# An antibody Fv against an acidic helical site on a SWIM domain protein

A surface that mixes carboxylates with exposed hydrocarbon poses a double problem: a binder must cover the nonpolar groups without stranding the neighbouring charges away from water. The site studied here, on the zinc finger SWIM domain-containing protein 7 homolog (isoform X1) of Oppia nitens, was such a surface.

Target sequence: MTSNCVQQLLEVLIEKIVKNDNKIADEVMENLVALFDTEMIEALELLDSDNVSKIVSNNNCRHIYQVESGEKSKTRPGRYFCLIDANYCSCDHFRKSLSDDSVLFCKHLIACKLSIAINSFKTITKTNEEMNDLWTKHILI

Starting Fv: VH: DVQLQESGPGLVKPSQSLSLTCTVTGYSITKYSTWNWIRQFPGNELEWMGYIDYDGDTIYNPSLKSRISITRDTSKNQFFLQLNPVTTEDTATYYCARPFTAYYGLGYWGQGTLVTVSA VL: DIKMTQSPSLMSASPGEKVTMTCSASSSGLNIYWYQQKPRSSPKPWIYLTSYLASGVPARFSGSGSGTSYSLTISSMEAEDAATYYCQQRRNGLSTFGAGTKLEIK

Predicted starting complex, target first:
Amino acid sequence: MTSNCVQQLLEVLIEKIVKNDNKIADEVMENLVALFDTEMIEALELLDSDNVSKIVSNNNCRHIYQVESGEKSKTRPGRYFCLIDANYCSCDHFRKSLSDDSVLFCKHLIACKLSIAINSFKTITKTNEEMNDLWTKHILI
Amino acid sequence: DVQLQESGPGLVKPSQSLSLTCTVTGYSITKYSTWNWIRQFPGNELEWMGYIDYDGDTIYNPSLKSRISITRDTSKNQFFLQLNPVTTEDTATYYCARPFTAYYGLGYWGQGTLVTVSA
Amino acid sequence: DIKMTQSPSLMSASPGEKVTMTCSASSSGLNIYWYQQKPRSSPKPWIYLTSYLASGVPARFSGSGSGTSYSLTISSMEAEDAATYYCQQRRNGLSTFGAGTKLEIK
């Protein structure tokens, strides 16, 4: 299945969630698992742990999504940044998929898209300067 | 970590009301999830009774629909079961539970509370 | 109405034996979930979405099935696996449990 087809199917499933009062019906969840397999399971764990944040600028002109994810052996979780409209994530798994000319949806990007669809995420306010720093460090590499 | 704890009277007389409380810590009952009641009969059979979700909407097992009410108090992070009237056939261990992910499989269970219905 | 039938209701296995228990639904449906319960404890999630092991579940466990027929398999029985296993199906927000399979160690 091509990446364009995967994106189109995901958009259909997301719309079904939104139209179902922002709730994931059982059949929609089954289709999401069929589409993304293990990445979907990992994305759901990120949602369950409340690890998705919407970062907004204090003038409310910009936003970016942060996903915290880490291994048990580390004292601090990794932080990954997602641009929803661009279908982009700063994680290595996503970046490698771009070099292979395959547009994969990593667990972080899937978690962000679902957290938006179910309207469940933390909100963090930052200054424009802090937003520029995040953008420079994690997006414009 | 999420923890659920059942509380309430262990003995109830037939024809009266059964009322139980589930106290939730480590997760807000107003975040995306469902808040479930399950009971286990003396023969070990499990029966899902119903849930109240994060919006306060309820779904009940049709076999109990005329007798069950599930409510919540978001300021105390608690949800409640009321079953009225009860008979001796309602003697069971009552659990509250929450799904692991977004309505999937009951991932977090309380330790259970035994309720005996007898004269 | 969903009706879940588990088979067998009781079984025994020696250490190292392969164990398979089944769960049948009255109608073709969504994925199912498995729970392990030991005496005086609440049920623990064991397998979700038919085949995905819950955190901490040993790799000797596996789940499979589709439509109306599902199974839980232990590739090599260990004493700690003695427990009662319940299946569950969810459809349209409603949940139904099977009657359970009690697994004993020989």
């Amino acid at each position: 299945m091509t990446s364009n087809c995967v994106q189109q199917l995901l958009e259909v499933l997301i719309e079904k969630i939104v139209k179902n009062d922002n709730k994931i019906a059982d059949e929609v969840m089954e289709n999401l698992v069929a589409l993304f397999d293990t990445e979907m399971i990992e994305a759901l764990e990120l949602l369950d742990s409340d690890n998705v944040s919407k970062i907004v600028s204090n003038n409310n002109c910009r936003h970016i999504y942060q996903v915290e994810s880490g291994e048990k052996s580390k004292t601090r979780p990794g932080r990954y940044f997602c641009l929803i409209d661009a279908n982009y994530c700063s994680c290595d798994h996503f970046r490698k998929s771009l070099s292979d000319d395959s547009v994969l949806f990593c667990k972080h990007l899937i978690a962000c898209k679902l957290s938006i669809a179910i309207n469940s995420f933390k909100t963090i306010t930052k200054t424009n300067e802090e937003m520029n720093d995040l953008w420079t460090k994690h997006i414009l590499i | 970590d999420v923890q659920l704890q059942e509380s309430g009277p262990g003995l109830v007389k037939p024809s009266q009301s059964l009322s139980l409380t589930c106290t939730v810590t480590g997760y807000s009952i107003t975040k995306y999830s469902t808040w479930n009641w399950i009971r286990q009969f003396p023969g070990n059979e499990l029966e899902w009774m119903g849930y109240i979700d994060y919006d306060g909407d309820t779904i009940y097992n049709p076999s109990l629909k005329s007798r069950i009410s599930i409510t919540r108090d978001t300021s105390k992070n608690q949800f409640f079961l009321q079953l009225n009237p009860v008979t001796t056939e309602d003697t069971a261990t009552y659990y509250c539970a929450r799904p692991f992910t977004a309505y999937y499989g009951l991932g977090y269970w309380g330790q259970g509370t035994l309720v005996t219905v007898s004269a | 109405d969903i009706k879940m039938t588990q088979s067998p209701s009781l079984m025994s296995a020696s250490p190292g034996e392969k164990v398979t228990m089944t769960c049948s639904a009255s109608s073709s449906g969504l994925n199912i979930y498995w729970y392990q319960q030991k005496p005086r404890s609440s049920p623990k999630p064991w397998i979700y979405l038919t085949s995905y092991l819950a955190s901490g579940v040993p790799a000797r466990f596996s789940g499979s099935g589709s439509g109306t027929s599902y199974s839980l398999t232990i590739s090599s029985m260990e004493a700690e696996d003695a427990a009662t296993y319940y299946c569950q199906q969810r459809r349209n927000g409603l949940s139904t449990f099977g009657a359970g399979t009690k697994l004993e160690i020989k």

Numbering runs sequentially along each chain rather than by an antibody scheme. Binder residues are marked VH or VL, and unmarked residues belong to the target. All structures and changes in binding were computed, and none was checked by measurement.

In the starting model, VH D53, VH D55 and VH D57 surrounded the target's K23, while VH K31, VH R98 and VL R90 paired with D50, D48 and D26, respectively. CDR-H3 and CDR-L2 covered the nonpolar M29, V33, I41 and L44. Each step made replacements in the best design so far, called the reference.

## Step 1: VH T101D + VH Y104H + VL L30A

VH T101 lay against L44 and D48, VH Y104 against M29 and L44, and VL L30 against E30. There was reason to expect that these replacements made binding far weaker. The variant could not be placed reliably on the target. A carboxylate beside D48 and poorer nonpolar cover were plausible causes, but could not be separated.

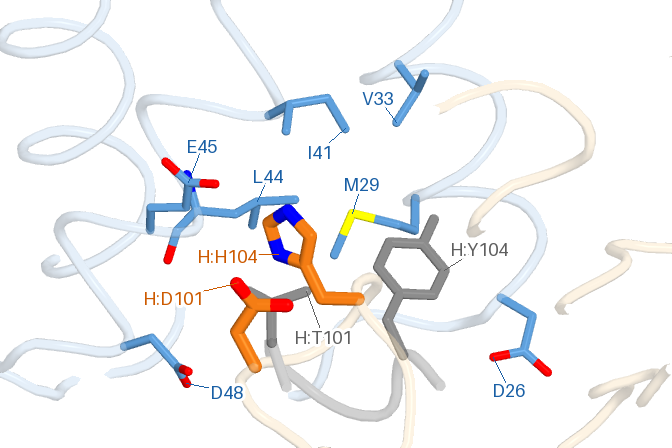
VH Y104H and VH T101D laid onto the earlier pose near M29, L44 and D48, with old side chains gray, new ones orange and target residues blue. In every panel, a dashed line is a polar contact in that particular model; the description keeps to bonds found in a majority of the models.

## Step 2: VH A102V + VL Y48M

Neither VH A102 nor the framework residue VL Y48 had a lasting contact with the target. The variant's predicted affinity roughly matched that of the reference, which was retained. Neither new side chain engaged the target, and VH F100 lost its contact with E45 at no evident cost.

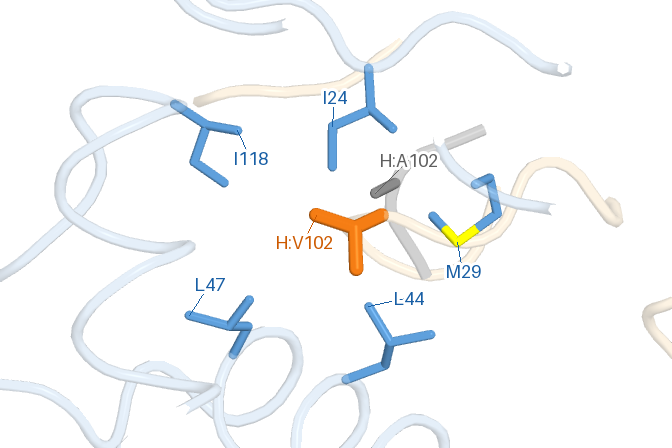
VH A102V with target residues I24, M29, L44, L47 and I118.

## Step 3: VL N31L

VL N31, in CDR-L1, only grazed E30. The VL N31L form was predicted to grip the target more tightly and became the reference. The leucine rested against D26 and E30, and its backbone hydrogen-bonded to E30. Hydrogen bonds also appeared from VH Y103 to the I24 backbone and from the VL G93 backbone to D26. Better packing probably helped seat the neighbouring loops.

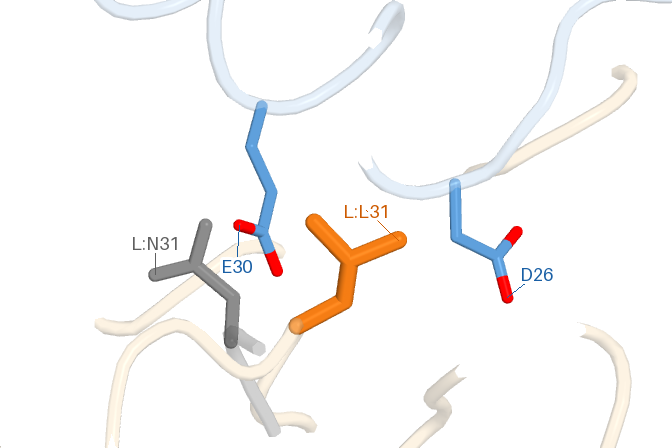
VL N31L with target residues D26 and E30.

## Step 4: VH Y54W + VH R98N + VH Y103W

VH Y54 leaned on K23, VH R98 paired with D48, and VH Y103 covered I24 and M29 while bonding to the I24 backbone. Computed affinity after these replacements stood below that of the reference. Both tryptophans kept their packing partners, but the D48 salt bridge and the bond from VH 103 to I24 disappeared. Either loss could have contributed.

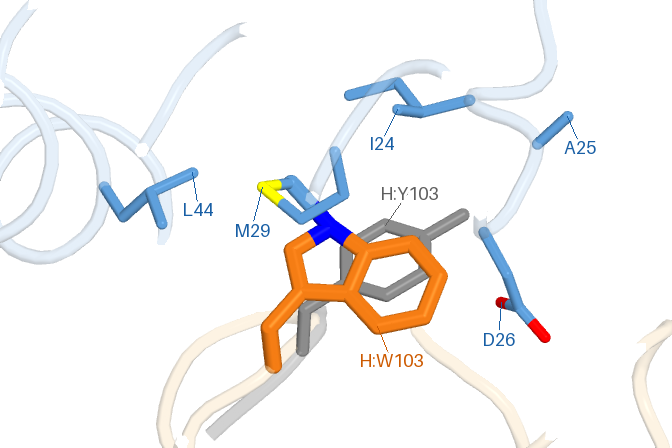
VH Y103W with target residues I24, D26 and M29.

## Step 5: VH K31H + VH Y103V + VL G93R

This change involved VH K31, paired with D50; VH Y103, on I24 and M29; and VL G93, whose backbone bonded to D26. The predicted outcome for binding was a decline. The histidine scarcely reached D50, the valine touched M29 and L44 but not I24, and the arginine preserved the backbone bond. VH Y32 also lost its hydrogen bond to I24. Loosening at D50 and I24 may have outweighed a new bond between VH Y104 and E45.

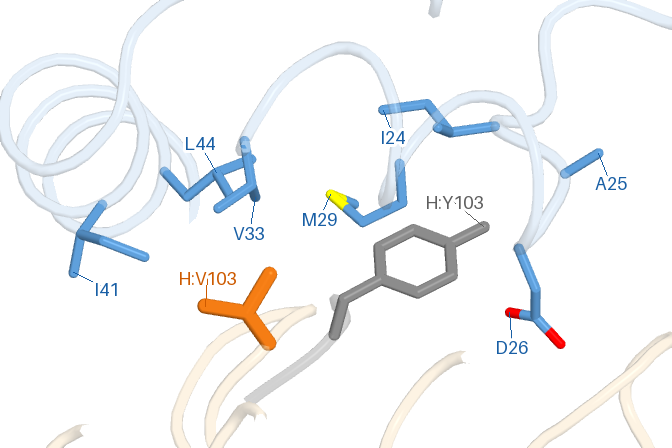
VH Y103V with target residues I24, M29 and L44.

## Step 6: VH F100P

VH F100, in CDR-H3, only brushed E45 and D48. Relative to the reference, VH F100P was predicted to bind worse. Proline made marginal contact with D48, while VH Y103 let go of I24 and VH Y104 no longer packed against I41. Its constrained backbone probably disturbed the rest of the loop.

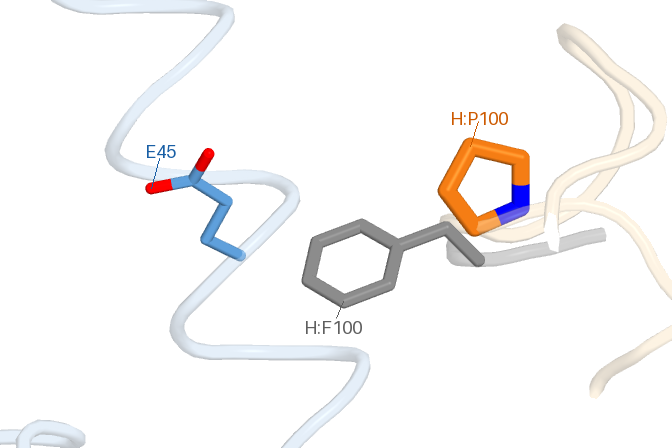
VH F100P with target residue E45.

## Step 7: VH D55E

VH D55, in CDR-H2, lay against K23 in a salt bridge, close to the like-charged D21. There was reason to expect that VH D55E weakened binding. Glutamate kept the salt bridge and avoided D21, but no longer packed against the lysine. The shorter side chain apparently fitted better.

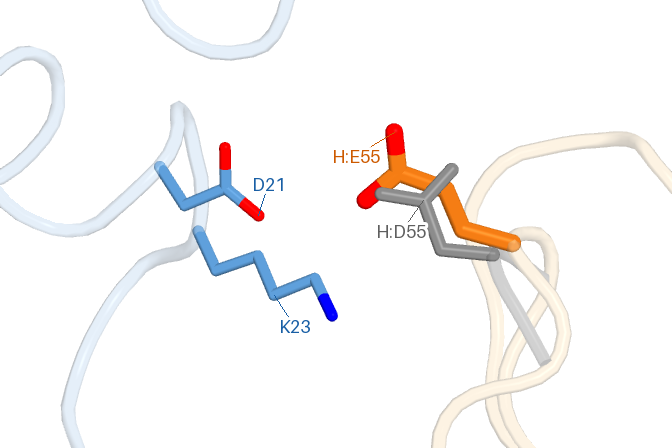
VH D55E with target residues D21 and K23.

## Step 8: VH Y104R

VH Y104 covered I41 and L44 and hydrogen-bonded to the I41 backbone. In variant VH Y104R, predicted affinity decreased sharply relative to the reference. Arginine lay along L44 and E45 and paired with D48, while VH R98 lost that salt bridge. The new charge seemed merely to displace an existing partner, at the price of an aromatic ring on the nonpolar patch.

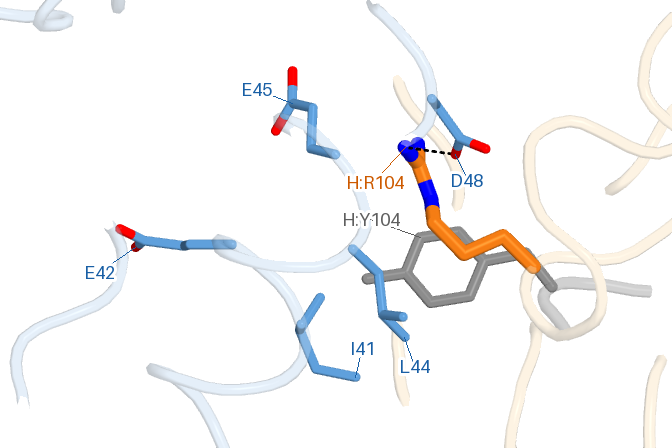
VH Y104R with target residues I41, L44, E45 and D48.

## Step 9: VH D57T

VH D57 also paired with K23 and sat near D21. The VH D57T form was modelled to grip about as tightly as the reference and was not carried forward. Threonine hardly reached K23. The remaining aspartates may have sufficed for the lysine, or relief of repulsion from D21 may have offset the loss.

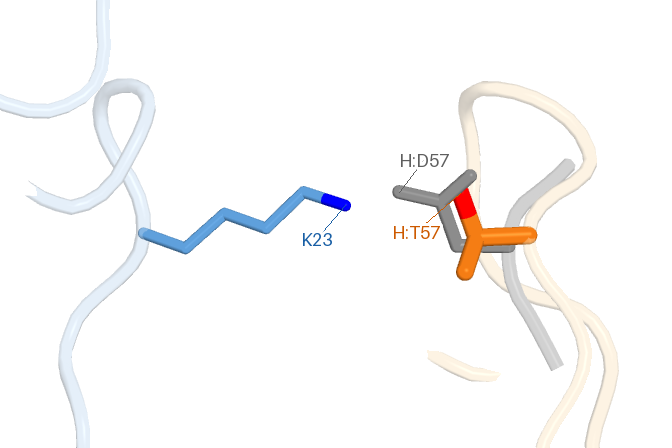
VH D57T with target residue K23.

## Step 10: VH Y54I + VL L30S + VL L31I

VH Y54 touched K23, VL L30 and VL L31 bonded to E30 through their backbones, and VL L31 packed against D26 and E30. Predicted affinity after these replacements stood below that of the reference. VH I54 left K23, VL S30 only skimmed E30, and VL I31 kept just its packing there. VH Y103 also lost its bond to I24. A less well seated CDR-L1 was one possible cause, though no replacement was isolated.

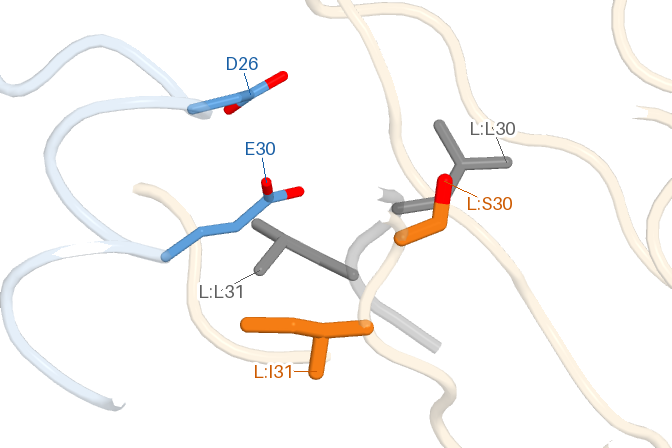
VL L31I and VL L30S with target residues D26 and E30.

## Step 11: VH R98N

VH R98, the salt-bridge partner of D48, was now changed to asparagine on its own. The computed outcome was a steep decline in binding, with no dependable bound arrangement. A short, neutral amide presumably could not replace the long, charged arginine. The contacts did not explain why the same replacement cost less in the combination of step 4.

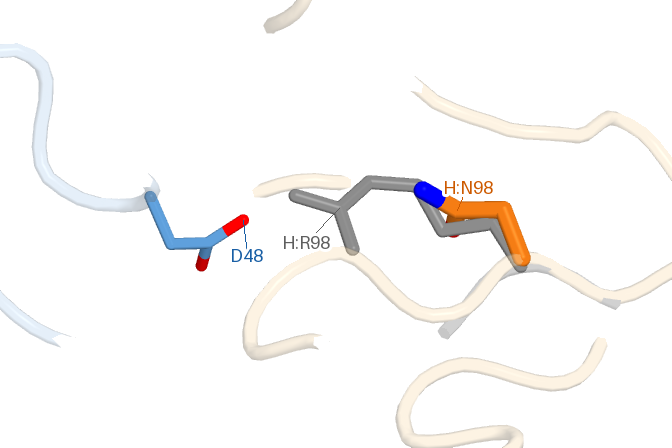
VH R98N laid onto the earlier pose, with target residue D48.

## Step 12: VH T101L + VH Y104F + VL S95N

VH T101 touched L44 and D48, VH Y104 engaged I41 and L44, and VL S95 had no persistent contact. Relative to the reference, this variant was predicted to bind better, and all three replacements were carried forward. The leucine added contact with E45, the phenylalanine covered M29, V33 and L44, and the asparagine stayed off the target. VH Y27 gained a hydrogen bond to D48, and VL L30 packed against E30. More hydrocarbon in CDR-H3 probably suited the nonpolar patch, although individual contributions were unresolved.

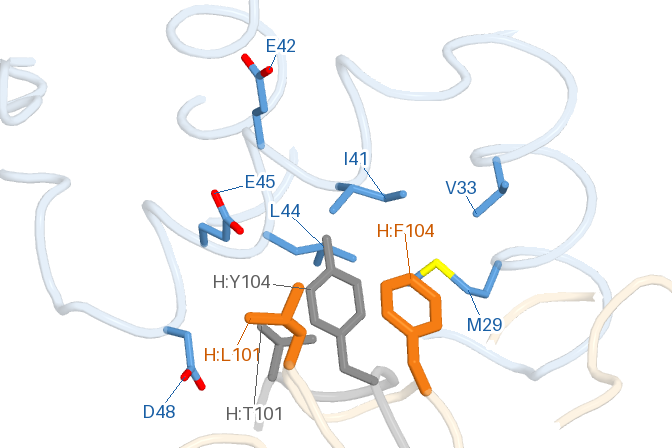
VH Y104F and VH T101L with target residues M29, V33, L44, E45 and D48.

## Step 13: VH Y54H + VL L31Y

VH Y54 rested on K23, and VL L31 on D26 and E30. There was reason to expect that this pair strengthened binding, and the variant became the reference. The histidine only grazed K23, while the tyrosine lay across E30 and V33. Extending a ring to V33 may have helped, but neither replacement was tested alone.

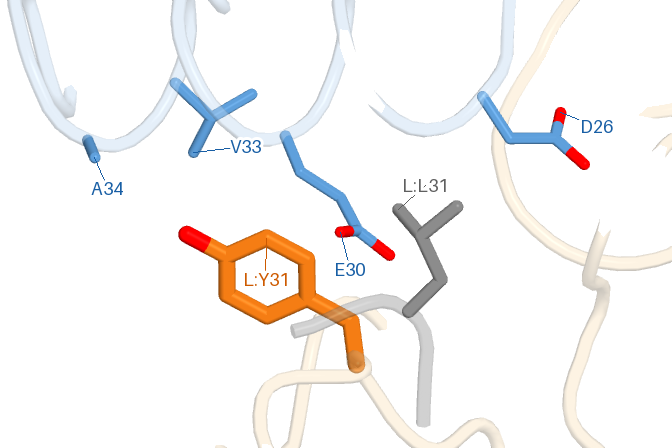
VL L31Y with target residues D26, E30, V33 and A34.

## Step 14: VH F100P

In this reference, VH F100 had no stable target contact. In variant VH F100P, predicted affinity decreased. Proline again brushed D48. VH L101 and VH H54 gained contacts, but VH Y27 lost its hold on D48 and VH K31 its bond to that residue's backbone. As in step 6, the harm seemed indirect, perhaps passing through loop shape.

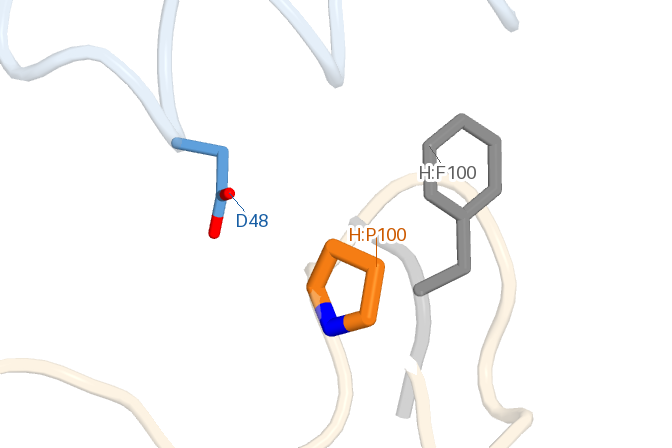
VH F100P with target residue D48.

## The resulting design

The best design came from step 13 and was predicted to bind far better than the start. It carried VH Y54H + VH T101L + VH Y104F + VL N31Y + VL S95N.

Final Fv: VH: DVQLQESGPGLVKPSQSLSLTCTVTGYSITKYSTWNWIRQFPGNELEWMGYIDHDGDTIYNPSLKSRISITRDTSKNQFFLQLNPVTTEDTATYYCARPFLAYFGLGYWGQGTLVTVSA VL: DIKMTQSPSLMSASPGEKVTMTCSASSSGLYIYWYQQKPRSSPKPWIYLTSYLASGVPARFSGSGSGTSYSLTISSMEAEDAATYYCQQRRNGLNTFGAGTKLEIK

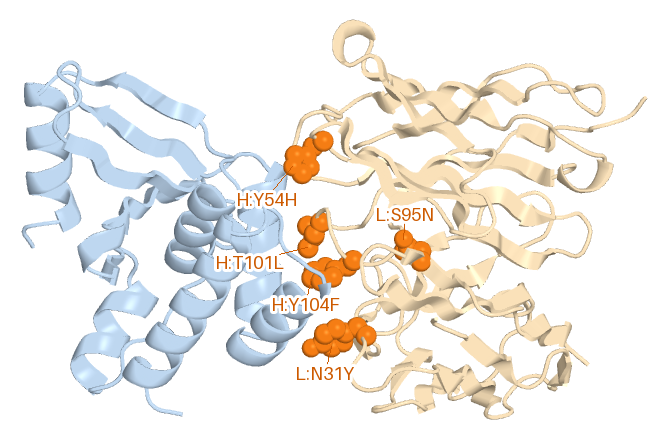
The final complex, with the target pale blue, the binder pale orange and side chains that differ from the start as orange spheres.

## What this target wanted from a binder

The predictions favored a nonpolar centre bordered by complementary charges. Leucine at VH 101 and phenylalanine at VH 104 together covered M29, V33 and L44. At VL 31, leucine or tyrosine packed against E30 was preferred to asparagine. Tyrosine at VH 103 combined packing with hydrogen bonds to the backbone from I24 to D26.

Among the charges, the clearest preferences were for arginine at VH 98, facing D48, and aspartate at VH 55, facing K23. The salt bridges of VH K31, VH D53 and VL R90 persisted without being tested singly, whereas that of VH D57 appeared dispensable.

The predictions disfavored asparagine at VH 98, arginine at VH 104, glutamate at VH 55 and proline at VH 100, even though the last position scarcely met the target. Aspartate at VH 101, histidine at VH 104 and replacements of VH Y103 fared poorly too, but were tried only in combinations.